Side-chain replacements in a minibinder designed against SdhE

The target was the FAD assembly factor SdhE from Roseobacteraceae.

Target sequence: MSESLEIRRKRLLMRSMRRGIREMDLMLGSYAGRVVPLMTERELDAYEDLLAENDRDLYQWAMCPAEAPPRFRRLIEEISNTFREHVTCF

Starting minibinder: EEEEARNLSKRQVKKALKRLRRMLKEDNIDFEEVRRLMKVILRGIENLAKKGKGDKRIMRLWRRFVRLVFIARRKYERERRRERRRRRQ

Computed backbone of the complex, before any changes:
Amino acid sequence: MSESLEIRRKRLLMRSMRRGIREMDLMLGSYAGRVVPLMTERELDAYEDLLAENDRDLYQWAMCPAEAPPRFRRLIEEISNTFREHVTCF
Amino acid sequence: EEEEARNLSKRQVKKALKRLRRMLKEDNIDFEEVRRLMKVILRGIENLAKKGKGDKRIMRLWRRFVRLVFIARRKYERERRRERRRRRQ
Repeated sequence: MSESLEIRRKRLLMRSMRRGIREMDLMLGSYAGRVVPLMTERELDAYEDLLAENDRDLYQWAMCPAEAPPRFRRLIEEISNTFREHVTCF
Repeated sequence: EEEEARNLSKRQVKKALKRLRRMLKEDNIDFEEVRRLMKVILRGIENLAKKGKGDKRIMRLWRRFVRLVFIARRKYERERRRERRRRRQ
């Protein structure tokens, strides 16, 4: 069993920022830095499942959230909205 | 709020991205125009994405845009910090 919640949050923040594609690192890092510290364990479970998806799919879904699988749609919409706020609220 | 749903071509979006990049390289950046241009590009890419499912060229434009938005954000925050210092003088 298991890593502490603090260690889990640090691990998932690292996974959000070090995927190897700069643009994805920026988008996920911007979102994760704000919300991962506040997520419940259930929310972390869902976020960890999202991070297991490949970067091409994540990037496509961030561009067009309606194409995201239903299980990820809320998370993808939140990620996309965080990015879009950098544009609309600039 | 949305006065016009621009139907920019891929070519027009690419041209707008090139203009945005040039603006962000200037010594004195017009951030109000940057904001306006970013909104135009965002809507243009969103409209193209609706029409071109899985189009690699649209994806490439999206990646360029994401990168430039974060560059613009970084430069804007730098300028705000400089303005705060000047106000204390």

All structures were computed, and every change in binding reflects a model's assessment of the interface rather than a measurement.

By the model's reckoning, the mutant carrying p.Lys53Leu and p.Phe65Met was a weaker binder than the starting design. In the binder's fourth helix, Phe65 had lain against the target's Phe83 and Val87, whereas methionine reached only Phe83. Loop residue 53 lost its faint contact with the target's Glu67. A flexible chain may have covered the hydrophobic surface less well than a ring.

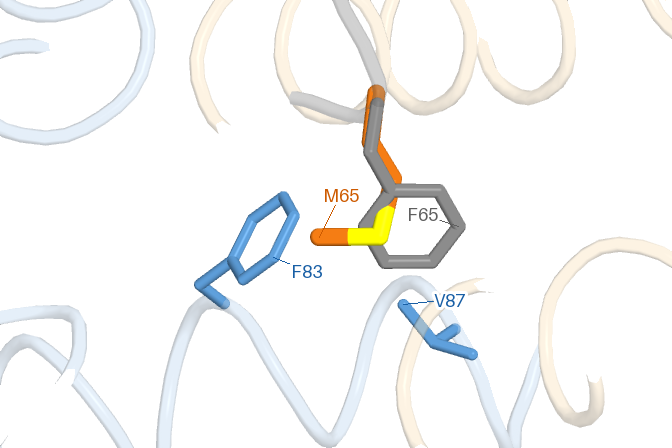
The p.Phe65Met replacement beside target Phe83 and Val87, with the old side chain gray, the new one orange and target residues blue. These views use one predicted model apiece and draw its polar contacts as dashes; the description keeps to bonds found in a majority of the models.

The replacements p.Lys39Ala and p.Phe70Val appeared to impair modeled binding. Phe70, in the fourth helix, had spanned the target's Leu26, Met27, Ser30, Phe83 and His86, but the smaller valine retained only Leu26. In the third helix, alanine gave up the contact Lys39 had made with the target's Thr88.

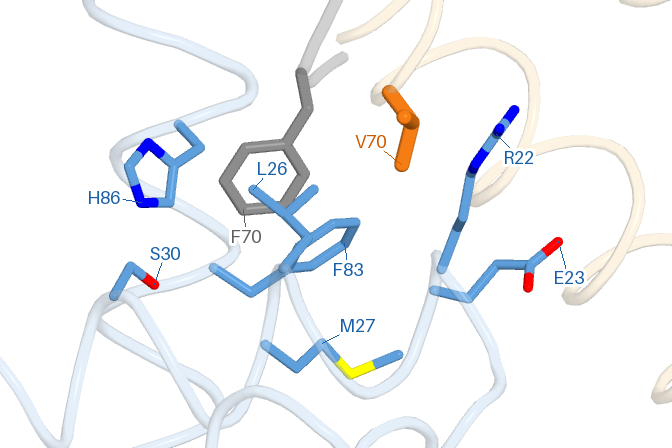
The p.Phe70Val replacement with target Leu26, Met27, Ser30, Phe83 and His86.

The mutant with p.Glu46Lys and p.Arg63Pro was predicted to bind more weakly than the best design so far. Both salt bridges at these positions disappeared: third-helix Glu46 with the target's Arg84, and fourth-helix Arg63 with the target's Glu23. Lysine set a positive charge beside Arg84, and proline may also have strained its helix.

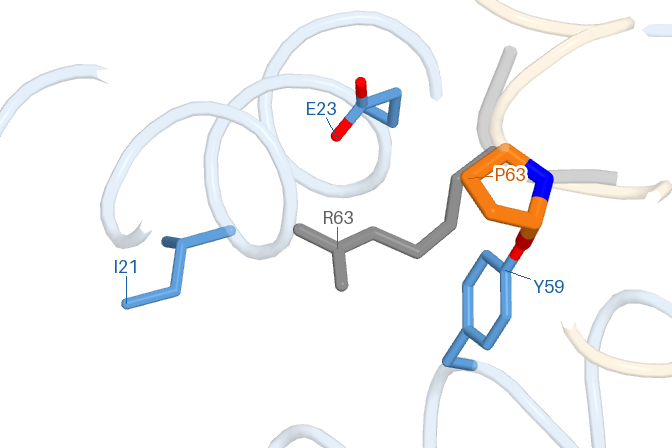
The p.Arg63Pro replacement with target Ile21, Glu23 and Tyr59.

In the model's estimate, p.Leu42Ile with p.Ala72Asp made a far weaker binder. Third-helix Leu42 had rested on the target's Arg84 and Val87, and fourth-helix Ala72 on its Phe90. The mutant could not be placed reliably, so altered branching and a charge beside an aromatic ring remained only possible causes.

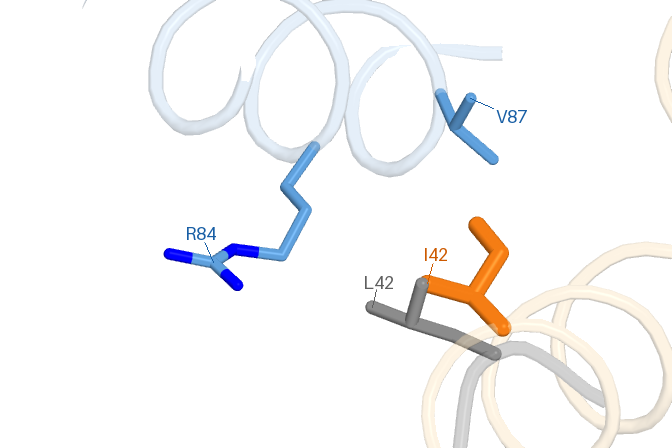
The p.Leu42Ile replacement with target Arg84 and Val87.

Modeling p.Arg35Tyr with p.Arg73Tyr left binding essentially unaffected. The arginines, in the third and fourth helices, had hydrogen-bonded to the target's Phe90 backbone and His86, respectively. The tyrosines lost those bonds but kept touching the same residues, and both reached the target's Cys89. Added packing may have offset the loss, and the starting design was retained.

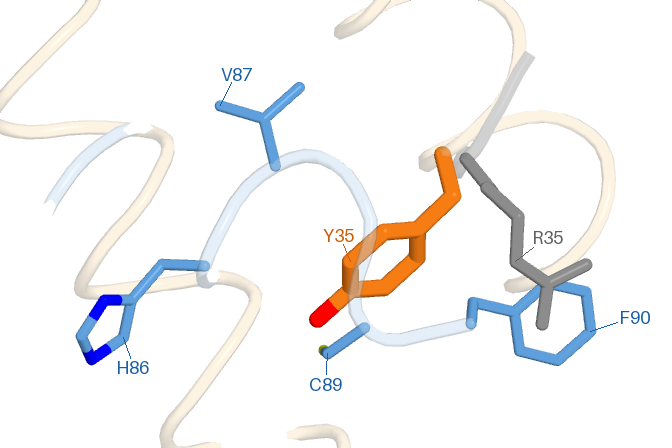
The p.Arg35Tyr replacement with target His86, Val87, Cys89 and Phe90.

The mutant with p.Glu46Trp and p.Arg63Gln was expected to bind far more weakly than the best design so far. Tryptophan spread across the target's Ala62, Met63, Ser80 and Arg84, yet both salt bridges were gone, and the binder's Met38 and Leu42 left the target's Val87. Extra bulk apparently did not compensate for charge pairing.

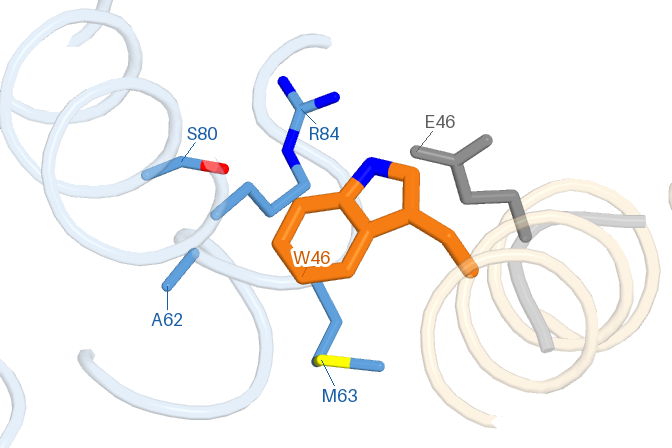
The p.Glu46Trp replacement with target Ala62, Met63, Ser80 and Arg84.

As the model judged it, p.Ala49Ile with p.Phe70Val gave a weaker binder. Isoleucine, in the third helix, kept alanine's contact with the target's Met63 and added Cys64. Val70 lay against the target's Arg22, Glu23 and Leu26, without the ring's reach to Phe83 and His86, again suggesting that valine was too small.

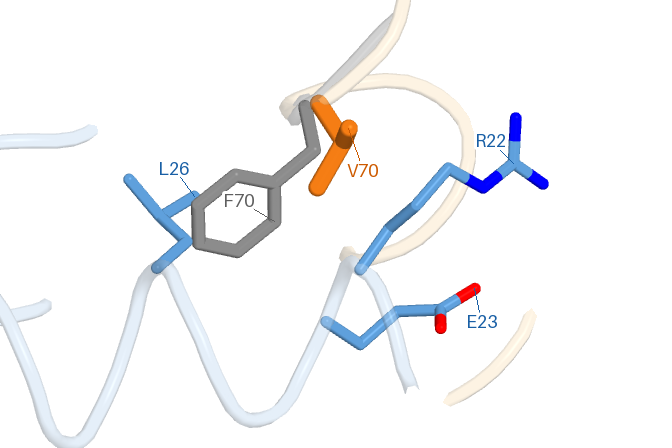
The p.Phe70Val replacement with target Arg22, Glu23 and Leu26, the old binder superposed on the new pose.

The pair p.Val34Thr and p.Phe70Leu appeared to reduce predicted binding. The more polar threonine, in the third helix, lost valine's contact with the target's Phe90. Leucine, though larger than valine, touched only the target's Leu26, so hydrophobicity alone seemed insufficient at position 70.

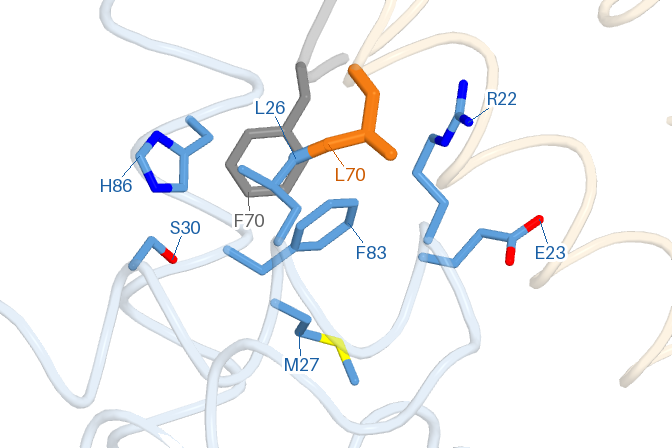
The p.Phe70Leu replacement with target Leu26, Met27, Ser30, Phe83 and His86.

The mutant with p.Arg35Ile and p.Phe70Met was computed to bind more weakly than the best design so far. Isoleucine still touched the target's Phe90 but could not hydrogen-bond to its backbone. Methionine preserved contact with the target's Leu26, Phe83 and His86 while missing Met27 and Ser30, an incomplete substitute for the ring.

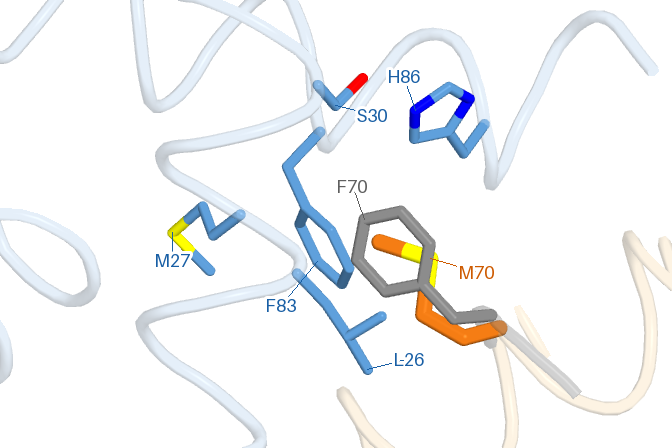
The p.Phe70Met replacement with target Leu26, Met27, Ser30, Phe83 and His86.

By the model's reckoning, the p.Lys39Arg and p.Phe70Tyr mutant was about as good a binder as the best design so far. Arginine exchanged lysine's packing on the target's Thr88 for a hydrogen bond to its backbone. Tyrosine kept all of phenylalanine's contacts, consistent with a preference for an aromatic ring. Neither replacement was carried forward.

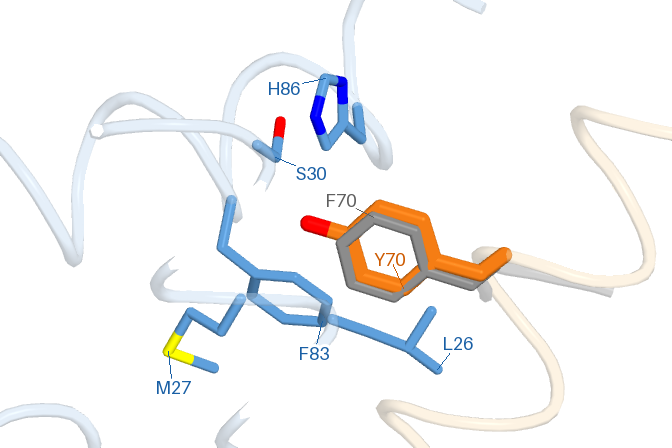
The p.Phe70Tyr replacement with target Leu26, Met27, Ser30, Phe83 and His86.

The replacements p.Lys53Pro and p.Val66Ile appeared to enhance modeled binding. Proline settled against the target's Glu67, which lysine had only grazed, and may have stiffened the loop. In the fourth helix, isoleucine kept valine's contacts with the target's Glu23, Met27 and Phe83 and extended to Tyr59. Either could have helped, and this mutant became the best design so far and the basis for further replacements.

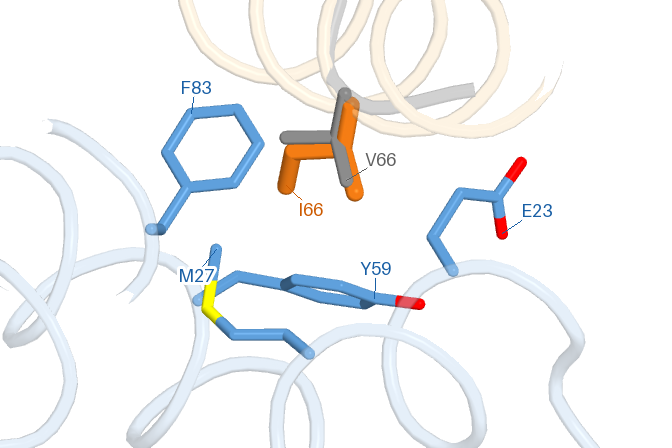
The p.Val66Ile replacement with target Glu23, Met27, Tyr59 and Phe83.

The mutant with p.Leu42Phe and p.Ala72Trp was predicted to bind far more weakly than this new best design. No dependable complex emerged. The larger rings may have crowded the target's Arg84 and Val87 at position 42, or its Phe90 at position 72.

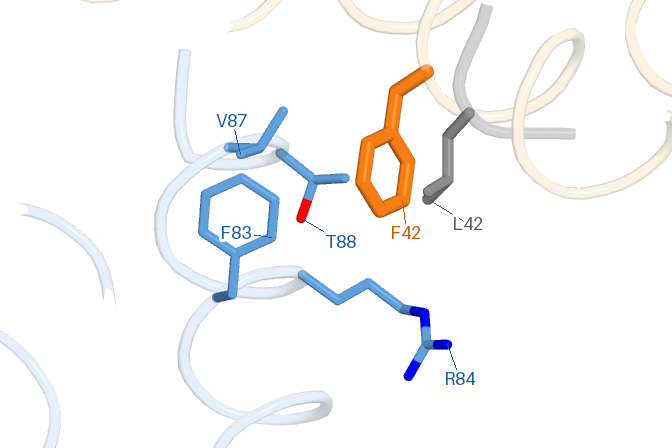
The p.Leu42Phe replacement with target Phe83, Arg84, Val87 and Thr88.

In the model's estimate, p.Val34Tyr with p.Leu42Phe also made a far weaker binder. Val34 had touched the target's Phe90, and its mutant again lacked a credible placement. The recurring loss suggested that position 42 needed leucine's shape, although it was never changed alone.

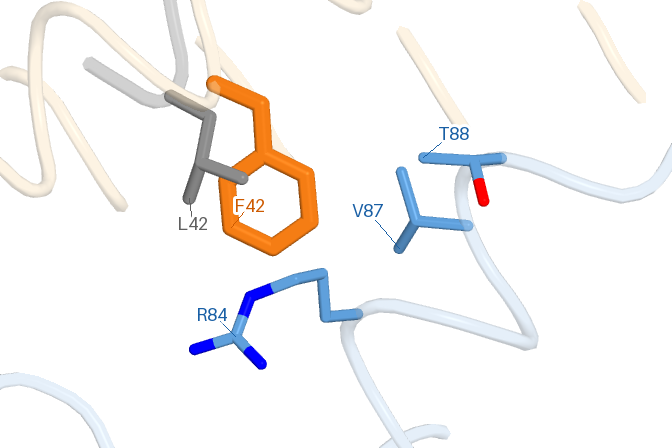
The p.Leu42Phe replacement with target Arg84, Val87 and Thr88.

Modeling p.Gln12Asp with p.Trp62Phe sharply impaired binding. Fourth-helix Trp62 had packed against the target's Met27, Ala62, Met63 and Phe83 and hydrogen-bonded to its Tyr59 backbone. Phenylalanine lost that bond, Met27 and Ala62, while touching Glu23 and Tyr59, and the binder's Phe31 and Val34 left the target's Phe90. Position 12, in the second helix, had no lasting target contact with either side chain, so contacts could not explain its share.

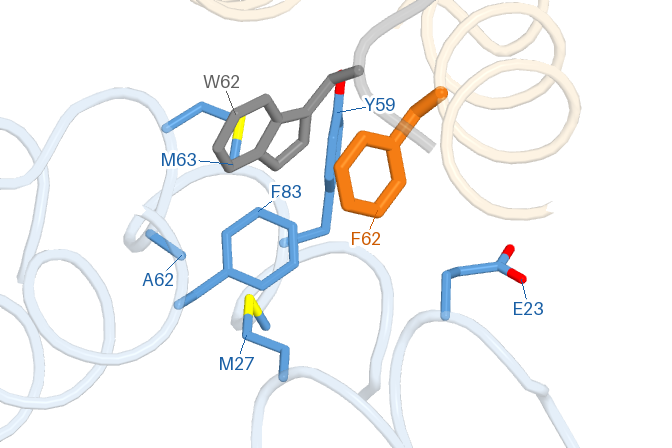
The p.Trp62Phe replacement with target Glu23, Met27, Tyr59, Ala62, Met63 and Phe83.

The mutant with p.Met38Trp and p.Arg67Glu was expected to bind far more weakly than the best design so far. Third-helix Met38 had lain on the target's Val87 and Phe90, and fourth-helix Arg67 beside its Arg22 and Glu23. Tryptophan's bulk or repulsion from Glu23 might have been responsible, but the modeled complex was too uncertain to tell.

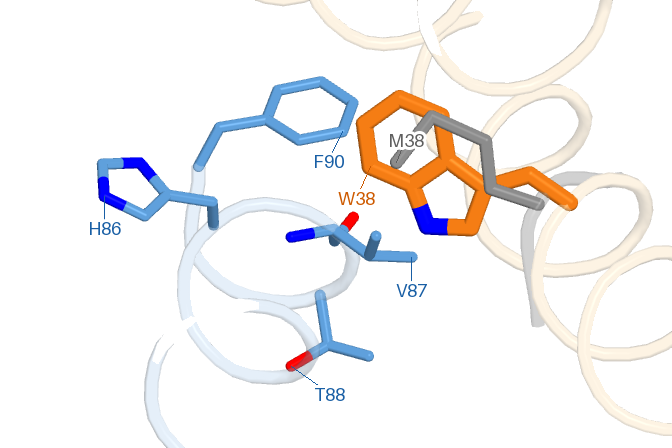
The p.Met38Trp replacement with target His86, Val87, Thr88 and Phe90.

As the model judged it, p.Glu46Tyr with p.Arg63Phe gave a far weaker binder. Tyrosine only brushed the target's Met63 and Arg84, while phenylalanine kept arginine's packing on the target's Glu23 and Tyr59 without its charge. Losing both salt bridges again accompanied a decline.

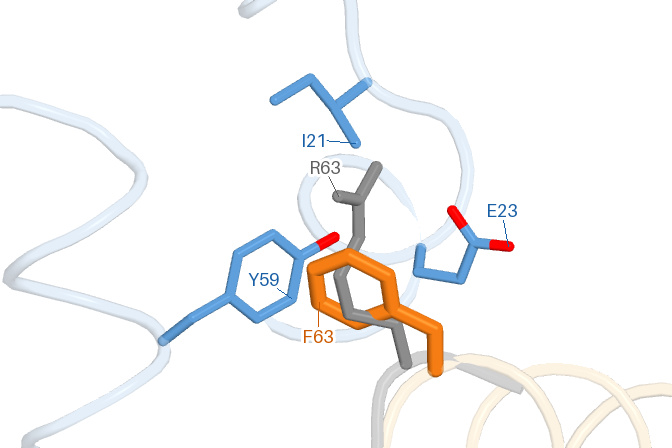
The p.Arg63Phe replacement with target Ile21, Glu23 and Tyr59.

The pair p.Met38Leu and p.Trp62Glu appeared to weaken predicted binding greatly. Leucine kept the target's Phe90 but lost Val87. Of tryptophan's partners on the target, glutamate retained only Met63, and its charge was probably ill suited to that largely nonpolar site.

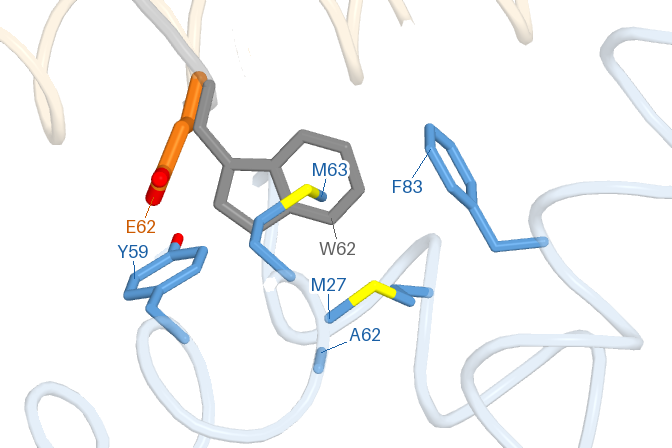
The p.Trp62Glu replacement with target Met27, Tyr59, Ala62, Met63 and Phe83.

The mutant with p.Met59Ile and p.Trp62Phe was predicted to bind more strongly than the best design so far, and both replacements were kept. In the fourth helix, isoleucine retained the target's Tyr59 and traded Gln60 for Arg56, while the binder's Ala49 gained a backbone hydrogen bond to Gln60. Phe62 lacked tryptophan's hydrogen bond but here covered the target's Met27, Tyr59, Ala62, Met63 and Phe83. Given its opposite outcome alongside p.Gln12Asp, the value of p.Trp62Phe seemed to depend on the accompanying replacement.

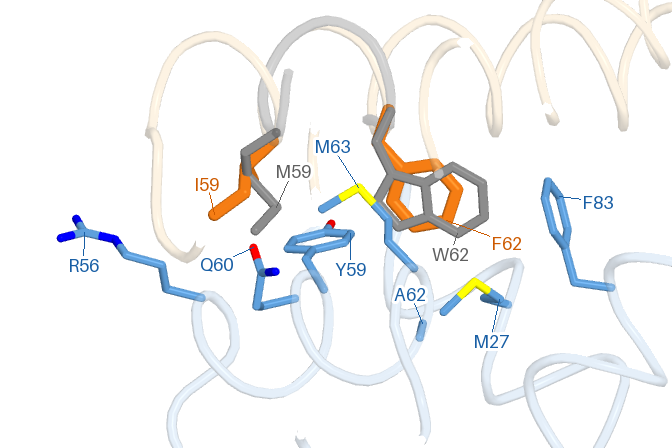
The p.Trp62Phe and p.Met59Ile replacements with target Met27, Arg56, Tyr59, Gln60, Ala62, Met63 and Phe83.

This mutant was the best overall, combining p.Lys53Pro, p.Met59Ile, p.Trp62Phe and p.Val66Ile. Its interface was modeled with confidence, and its predicted binding was far better than that of the starting design.

Final minibinder: EEEEARNLSKRQVKKALKRLRRMLKEDNIDFEEVRRLMKVILRGIENLAKKGPGDKRIIRLFRRFIRLVFIARRKYERERRRERRRRRQ

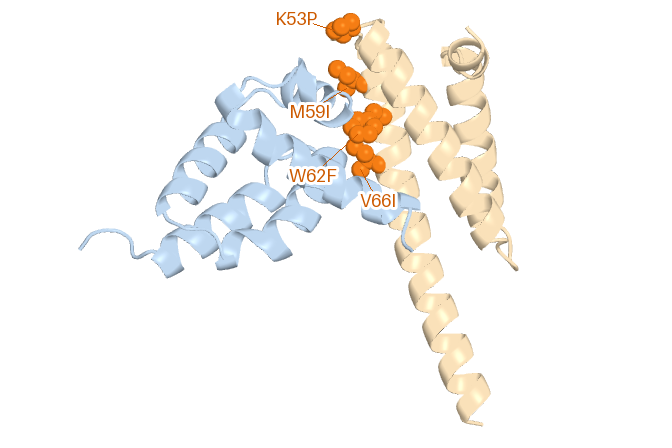
The whole final complex, with the target pale blue, the binder pale orange and side chains differing from the start as orange spheres.

Although replacements were always paired and individual effects could only be inferred, the predictions favored a hydrophobic fourth-helix face against the target's Met27, Tyr59, Met63 and Phe83. They favored aromatic rings at binder positions 62 and 65, phenylalanine or tyrosine at 70, and isoleucine at 59 and 66, with proline at loop position 53. In the third helix, they favored retaining Met38 and Leu42 against the target's Val87. They also favored complementary charges, with the binder's Glu46 facing the target's Arg84 and its Arg63 facing the target's Glu23, while positions 35, 39 and 73 tolerated some variation. The changes to avoid, on these predictions, were removing both salt bridges, placing an aliphatic side chain at 70 or a negative charge at 62, and adding bulk at 38, 42 or 72.